Interviewer: How does a small helical binder cover a patch of aromatic and aliphatic side chains while accommodating the charges around it? That is the problem at this site on the ribosomal silencing factor RsfS from Alphaproteobacteria.

The target is: MKNQNKIRELGNKERAIDIKDLVLSCLDRDKAEDVTLIDLEGKADFAHFMVVASGRSTRHVNSLAEKILADIKNEGFGGVGVEGMKEGNWVLIDALDVVIHIFIPEVRENYNIEKMWNFTLPVERTEA

The starting 64-residue minibinder is: SEEEREEIIWREIKELMDEIEELRDRLEENGGELSEEEIKEIEAEINRMLEMLFELMVELIAIQ

Computed backbone of the complex, before any changes:
């Protein structure tokens, strides 16, 4: 009875980078569009990275999601959540360290959710 | 109804987004006047709201 993991236990940043690179590579390989990477350090605690991408159709969105899920599983990362695959207009993959949103472009524009995390603080922290 | 639930969640999402933007505007407008401690407090509040927003989005997607 160990399926009640309500507490989000993130891996370290290095593990998150590995997952993020895997996801970005998968999206590039399968020609996802408008891929945006957001480093969540200092912005949120639910993940280390958020990736937002577009697919050209619901079929493409679902295909992208399935391949990401397969790659994550092959790397031994359990506990991955997924929502929205029945319709494929907006799929969310919750890989704990990395959260991935895959949209149809018009849905992405309509919700415009990524702006909430794609935020630059008054004193820039992008470089030393 | 299910449609009302979707509208309620989306309305909550929009209200939360408005609140986050208000806090960000405060950082932008008052950033030079705020102490490091005040900036950290506002950033922490935004972070908490972004976590709530994430949860609301999961809920919205799940019922669509």
């Amino acid at each position: 009875m160990k399926n009640q993991n309500k507490i989000r236990e993130l891996g370290n940043k290095e593990r998150a980078i590995d997952i993020k690179d895997l996801v970005l590579s998968c999206l590039d390989r399968d020609k996802a569009e408008d891929v945006t990477l957001i480093d969540l350090e200092g912005k949120a605690d639910f993940a280390h990275f958020m990736v937002v991408a577009s697919g050209r159709s619901t079929r493409h969105v679902n295909s992208l999601a399935e391949k990401i899920l397969a790659d994550i599983k092959n790397e031994g990362f359990g506990g991955v959540g997924v929502e929205g695959m029945k319709e494929g207009n907006w799929v969310l993959i919750d890989a704990l360290d990395v959260v991935i949103h895959i949209f149809i472009p018009e849905v992405r524009e309509n919700y415009n959710i990524e702006k909430m995390w794609n935020f630059t603080l008054p004193v820039e922290r992008t470089e030393a | 109804s299910e449609e009302e639930r979707e509208e309620i969640i989306w309305r909550e999402i929009k209200e939360l987004m408005d609140e986050i933007e208000e806090l960000r505007d405060r950082l932008e407008e008052n950033g030079g006047e705020l102490s490091e401690e005040e900036i950290k407090e506002i950033e922490a509040e935004i972070n908490r709201m972004l976590e709530m927003l994430f949860e609301l989005m999961v809920e919205l997607i799940a019922i669509q």

Designer: The structures and every shift in binding come from computation, not measurement. Each trial mutates the reference, meaning the best binder so far.

Interviewer: Is binding to the target diminished in the A62L variant?

Designer: Yes, it is predicted to be diminished. A62, on the binder's second helix, only grazes target E83. With leucine there is no reliable placement of the binder, so contacts cannot explain the loss. The starting design remains the reference.

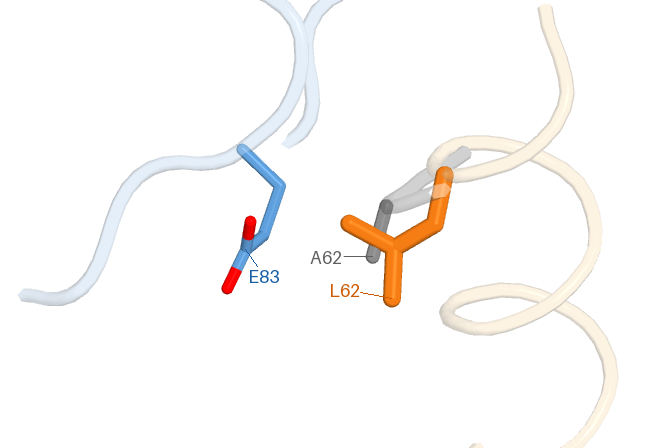
A62L beside target E83, with the old side chain gray, the new one orange and target residues blue. Only one of the repeated predictions is pictured each time, with dashes for its possible hydrogen bonds; the discussion ignores those that don't recur across predictions.

Interviewer: Which way does binding move with L27F/A62V?

Designer: Neither way, in the prediction. On the first helix, L27 has no lasting contact, whereas F27 rests against target loop residues L121 and P122. V62 meets target E83. The added contact brings no evident gain, and neither mutation is kept.

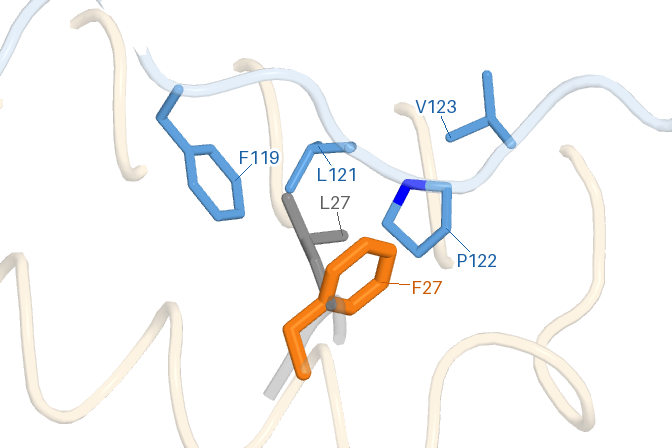
L27F with target F119, L121, P122 and V123.

Interviewer: So if I introduce E28Q/E51P, does binding go down?

Designer: No, predicted binding holds steady. Binder E28 and E51 lose only glancing contacts, with target P122 and F46 respectively. Proline usually strains a helix, but no net cost appears here. The reference stands.

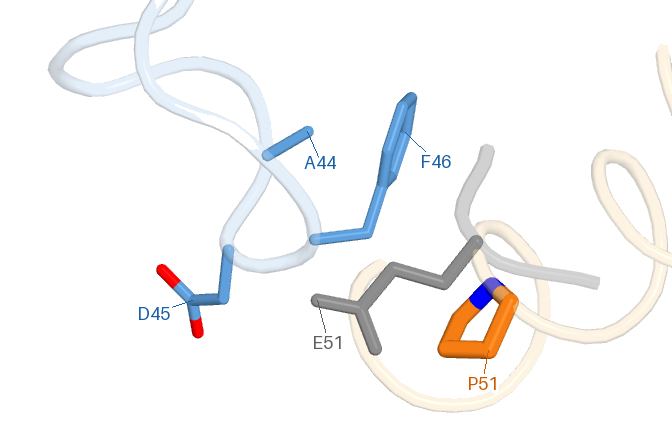
E51P with target A44, D45 and F46.

Interviewer: Should I expect A62G to boost binding?

Designer: No, expect no change. Glycine, like alanine, just brushes target E83, suggesting that the methyl group contributes little. A62 stays.

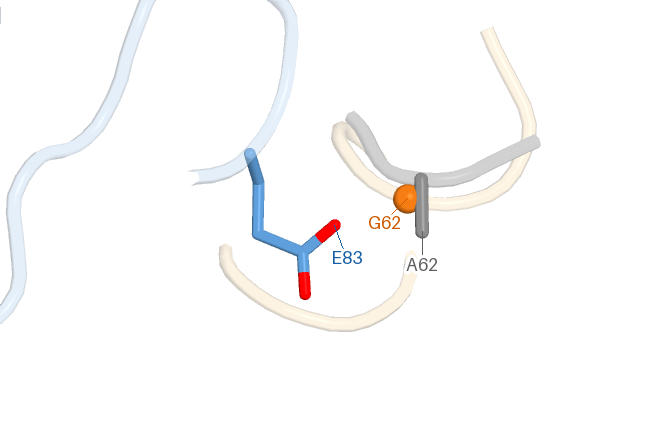
A62G beside target E83.

Interviewer: Is binding diminished in the N47K variant?

Designer: No, predicted binding is enhanced. On the second helix, N47 hardly reaches the target loop of K43, A44 and D45. Lysine lies along it and forms a salt bridge with D45, so its length and positive charge probably both help. Binder E51 also gains a hydrogen bond to the backbone of target F46. This becomes the reference.

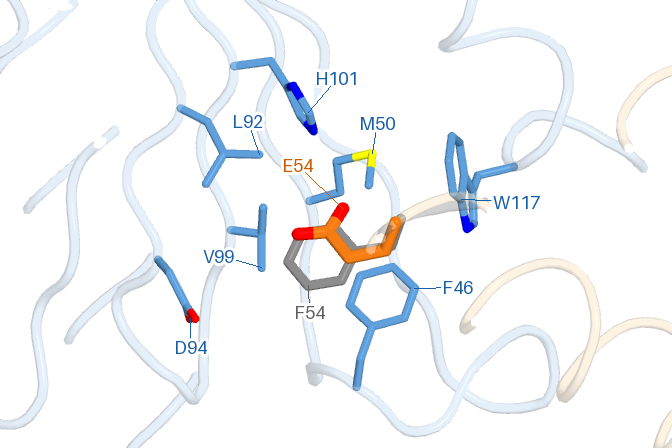
E54 replacing F54 is drawn with target F46 and V99.



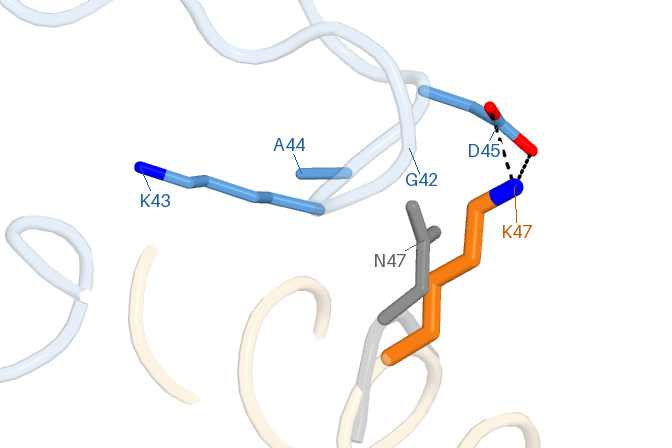
N47K with target G42, K43, A44 and D45.

Interviewer: For V58K, what is the direction of any change?

Designer: Upward: computed binding improves. In the current reference, V58 on the second helix touches target M1. Lysine instead lies against target L92 and forms a salt bridge with D94, which apparently outweighs the like charge of nearby target R8. Binder E21 also gains contact with target M116. V58K is carried forward.

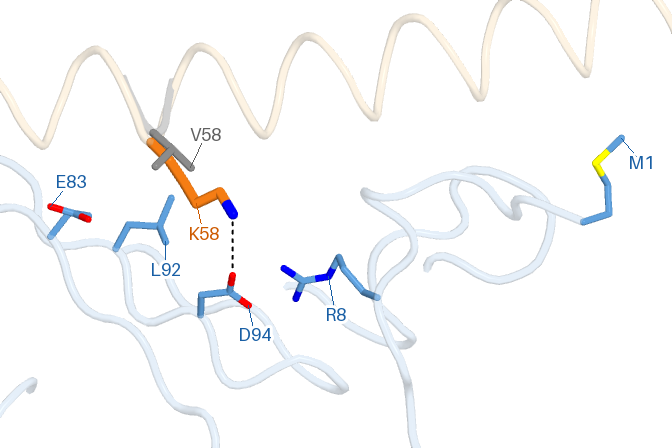
V58K with target M1, R8, E83, L92 and D94.

Interviewer: If I introduce E43Q/I61F, does binding go down?

Designer: Yes, it drops sharply in the prediction. In the reference, binder E43 forms a salt bridge with target R125, and I61 sits against target strand residues E83, W90 and L92. The variant cannot be placed with confidence. Losing the bridge or crowding those strands with a ring could be responsible, but the pair does not separate them. Both mutations are dropped.

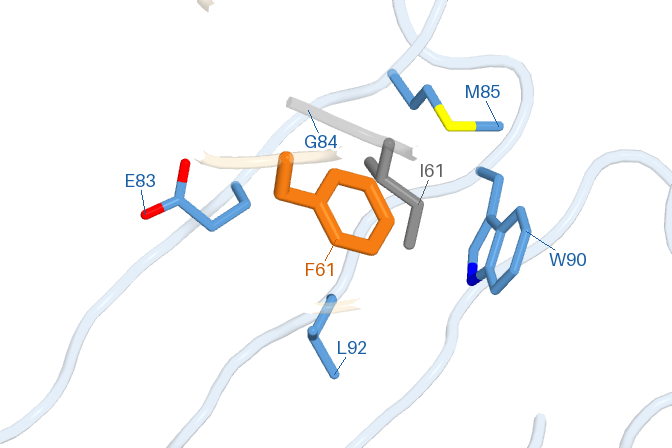
I61F with target E83, G84, M85, W90 and L92.

Interviewer: Should I expect a boost from E28Q/K58R?

Designer: No, expect much the same binding. Binder position 28 has no stable contact either way. R58 keeps lysine's contact with target L92 and bridge to D94, and still sits near target R8, while binder E21 loses its contact with target M116. The reference is unchanged.

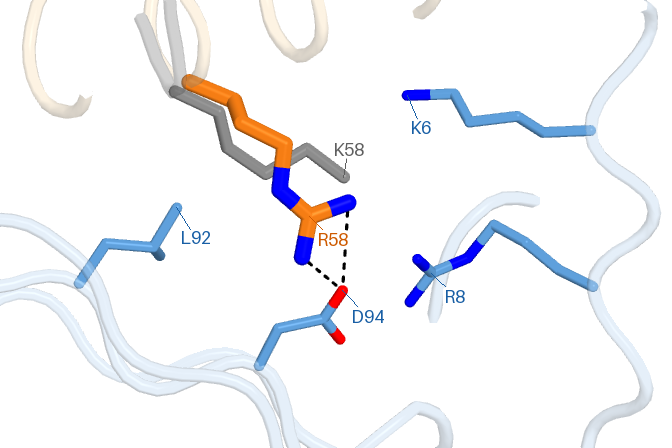
K58R with target K6, R8, L92 and D94.

Interviewer: Is binding diminished with R24K/M57I?

Designer: No, it is modelled as enhanced, and both are kept. On the first helix, K24 retains arginine's contact with target F119 and adds hydrogen bonds to the backbone of target K115 and M116, whose carbonyls suit an ammonium group. On the second, I57 keeps methionine's contacts with target W90, I113 and W117, but not H101. Elsewhere, binder L50 gains target F119, and E21 loses its salt bridge to target K115. Neither mutation can take sole credit.

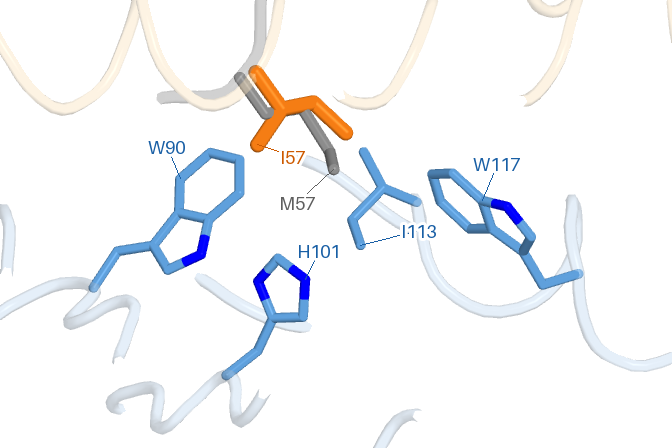
M57I with target W90, H101, I113 and W117.

Interviewer: In which direction does E43I/L60F move binding?

Designer: Upward, by prediction. Binder E43 now sits near target E124, another acid. Isoleucine removes that likely repulsion and offers a nonpolar surface to target L121 and P122. Farther along the second helix, F60 meets target W90 and Y111 as leucine does, and a ring may suit those aromatics. Either mutation could drive the gain. Binder Q64 loses its hydrogen bond to target Y111, but this is the new reference.

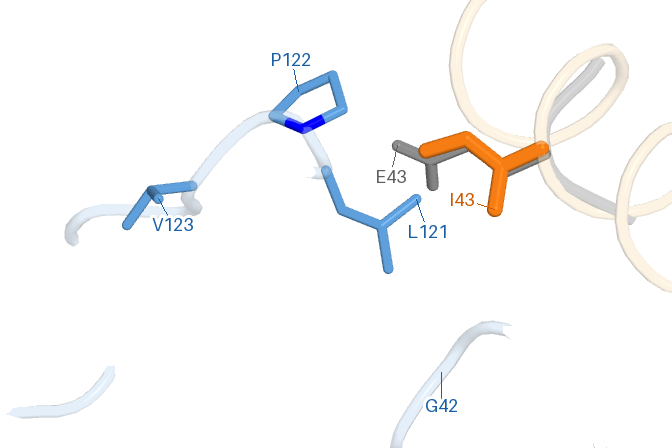
E43I with target G42, L121, P122 and V123.

Interviewer: So with I42V, does binding go down?

Designer: No, it is expected to hold steady. Neither side chain at this second-helix position makes lasting contact with the target. I42 stays.

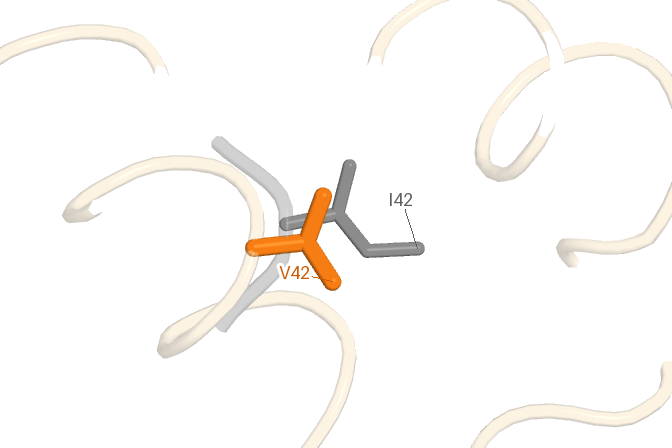
I42V, with no target residue near enough to draw.

Interviewer: Should I expect I57L to boost binding?

Designer: No, expect no change. Both isomers nestle against target W90, I113 and W117, so this hydrophobic patch seems to accept either branching pattern. The reference keeps I57.

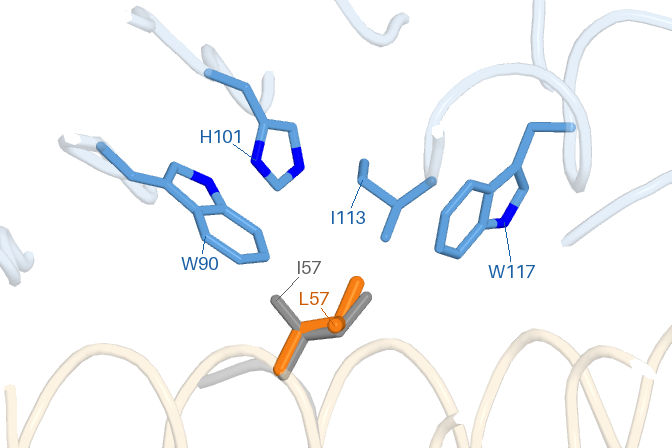
I57L with target W90, H101, I113 and W117.

Interviewer: Is binding diminished in the F54H/I63A variant?

Designer: No, computed binding is undiminished. Histidine keeps phenylalanine's contacts with target F46 and V99, perhaps because it is also a flat ring. Binder position 63 has no consistent contact before or after. Neither mutation is adopted.

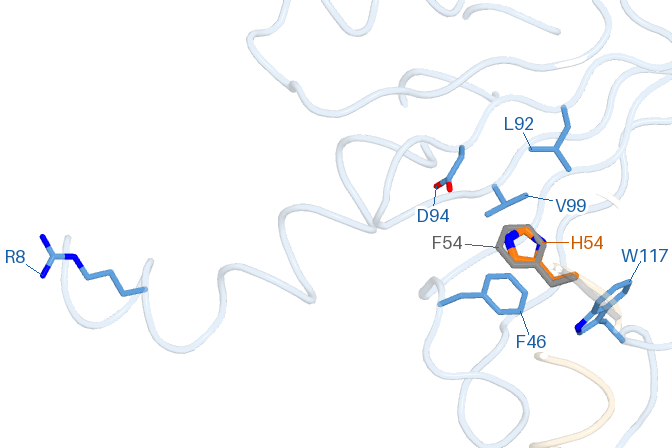
F54H with target R8, F46, L92, D94, V99 and W117.

Interviewer: Which way does binding shift with K58Q?

Designer: No shift is predicted. Glutamine still lies against target L92, and a hydrogen bond to D94 replaces the salt bridge. Relief of the repulsion from target R8 may offset the lost charge pair. K58 remains.

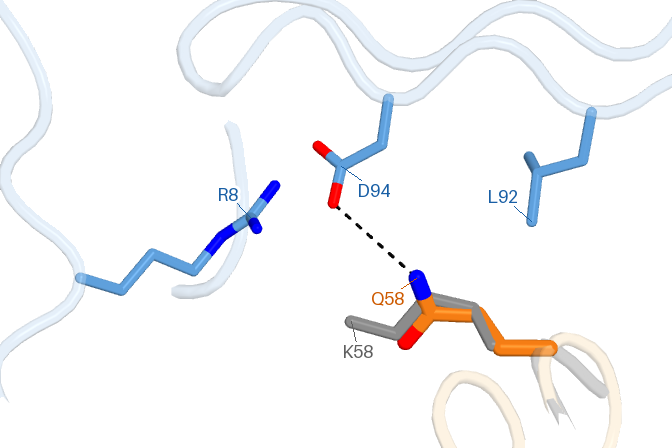
K58Q with target R8, L92 and D94.

Interviewer: If I introduce W10D/I61L, does binding go down?

Designer: No, predicted binding goes up. On the first helix, W10 leans on target Y111, whereas D10 hydrogen-bonds to it. L61 keeps isoleucine's contacts with target E83 and W90 but leaves L92. Binder K14 also reaches target Y111, and K24 bonds to the backbone of target N118, while binder L53 and I57 lose target W117 and I113 respectively. The gain cannot be assigned to either mutation, and both are kept.

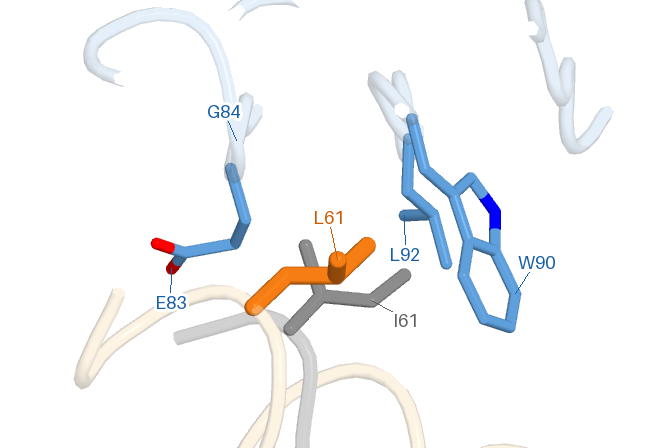
I61L with target E83, G84, W90 and L92.

Interviewer: Which design comes out best overall?

Designer: The one carrying W10D/R24K/E43I/N47K/M57I/V58K/L60F/I61L. It is predicted to bind far better than the start, with a confidently modelled interface.

Its sequence is: SEEEREEIIDREIKELMDEIEELKDRLEENGGELSEEEIKEIIAEIKRMLEMLFELIKEFLAIQ

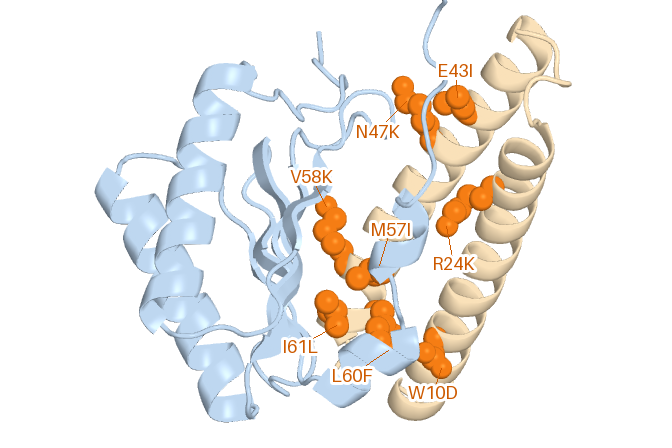
The final complex, with the target pale blue, the binder pale orange and side chains that differ from the start as orange spheres.

Interviewer: What does this target want from a binder?

Designer: The predictions favor a hydrophobic center. Binder M17, I20, L50 and L53 gather around target M116, a ring at 54 covers target F46 and V99, and I57, F60 and L61 meet target W90. Leucine serves equally at 57.

Around that center, they favor lysine at 47 for target D45, and a long hydrogen-bond donor at 58, charged or neutral, for target D94. With support only from paired mutations, they also favor lysine at 24 for the target backbone, aspartate at 10 for target Y111, and a nonpolar residue at 43 for target L121 and P122.

They argue against leucine at 62, where smaller residues are tolerated, and against E43Q/I61F together, so bulk near the end of the second helix calls for caution.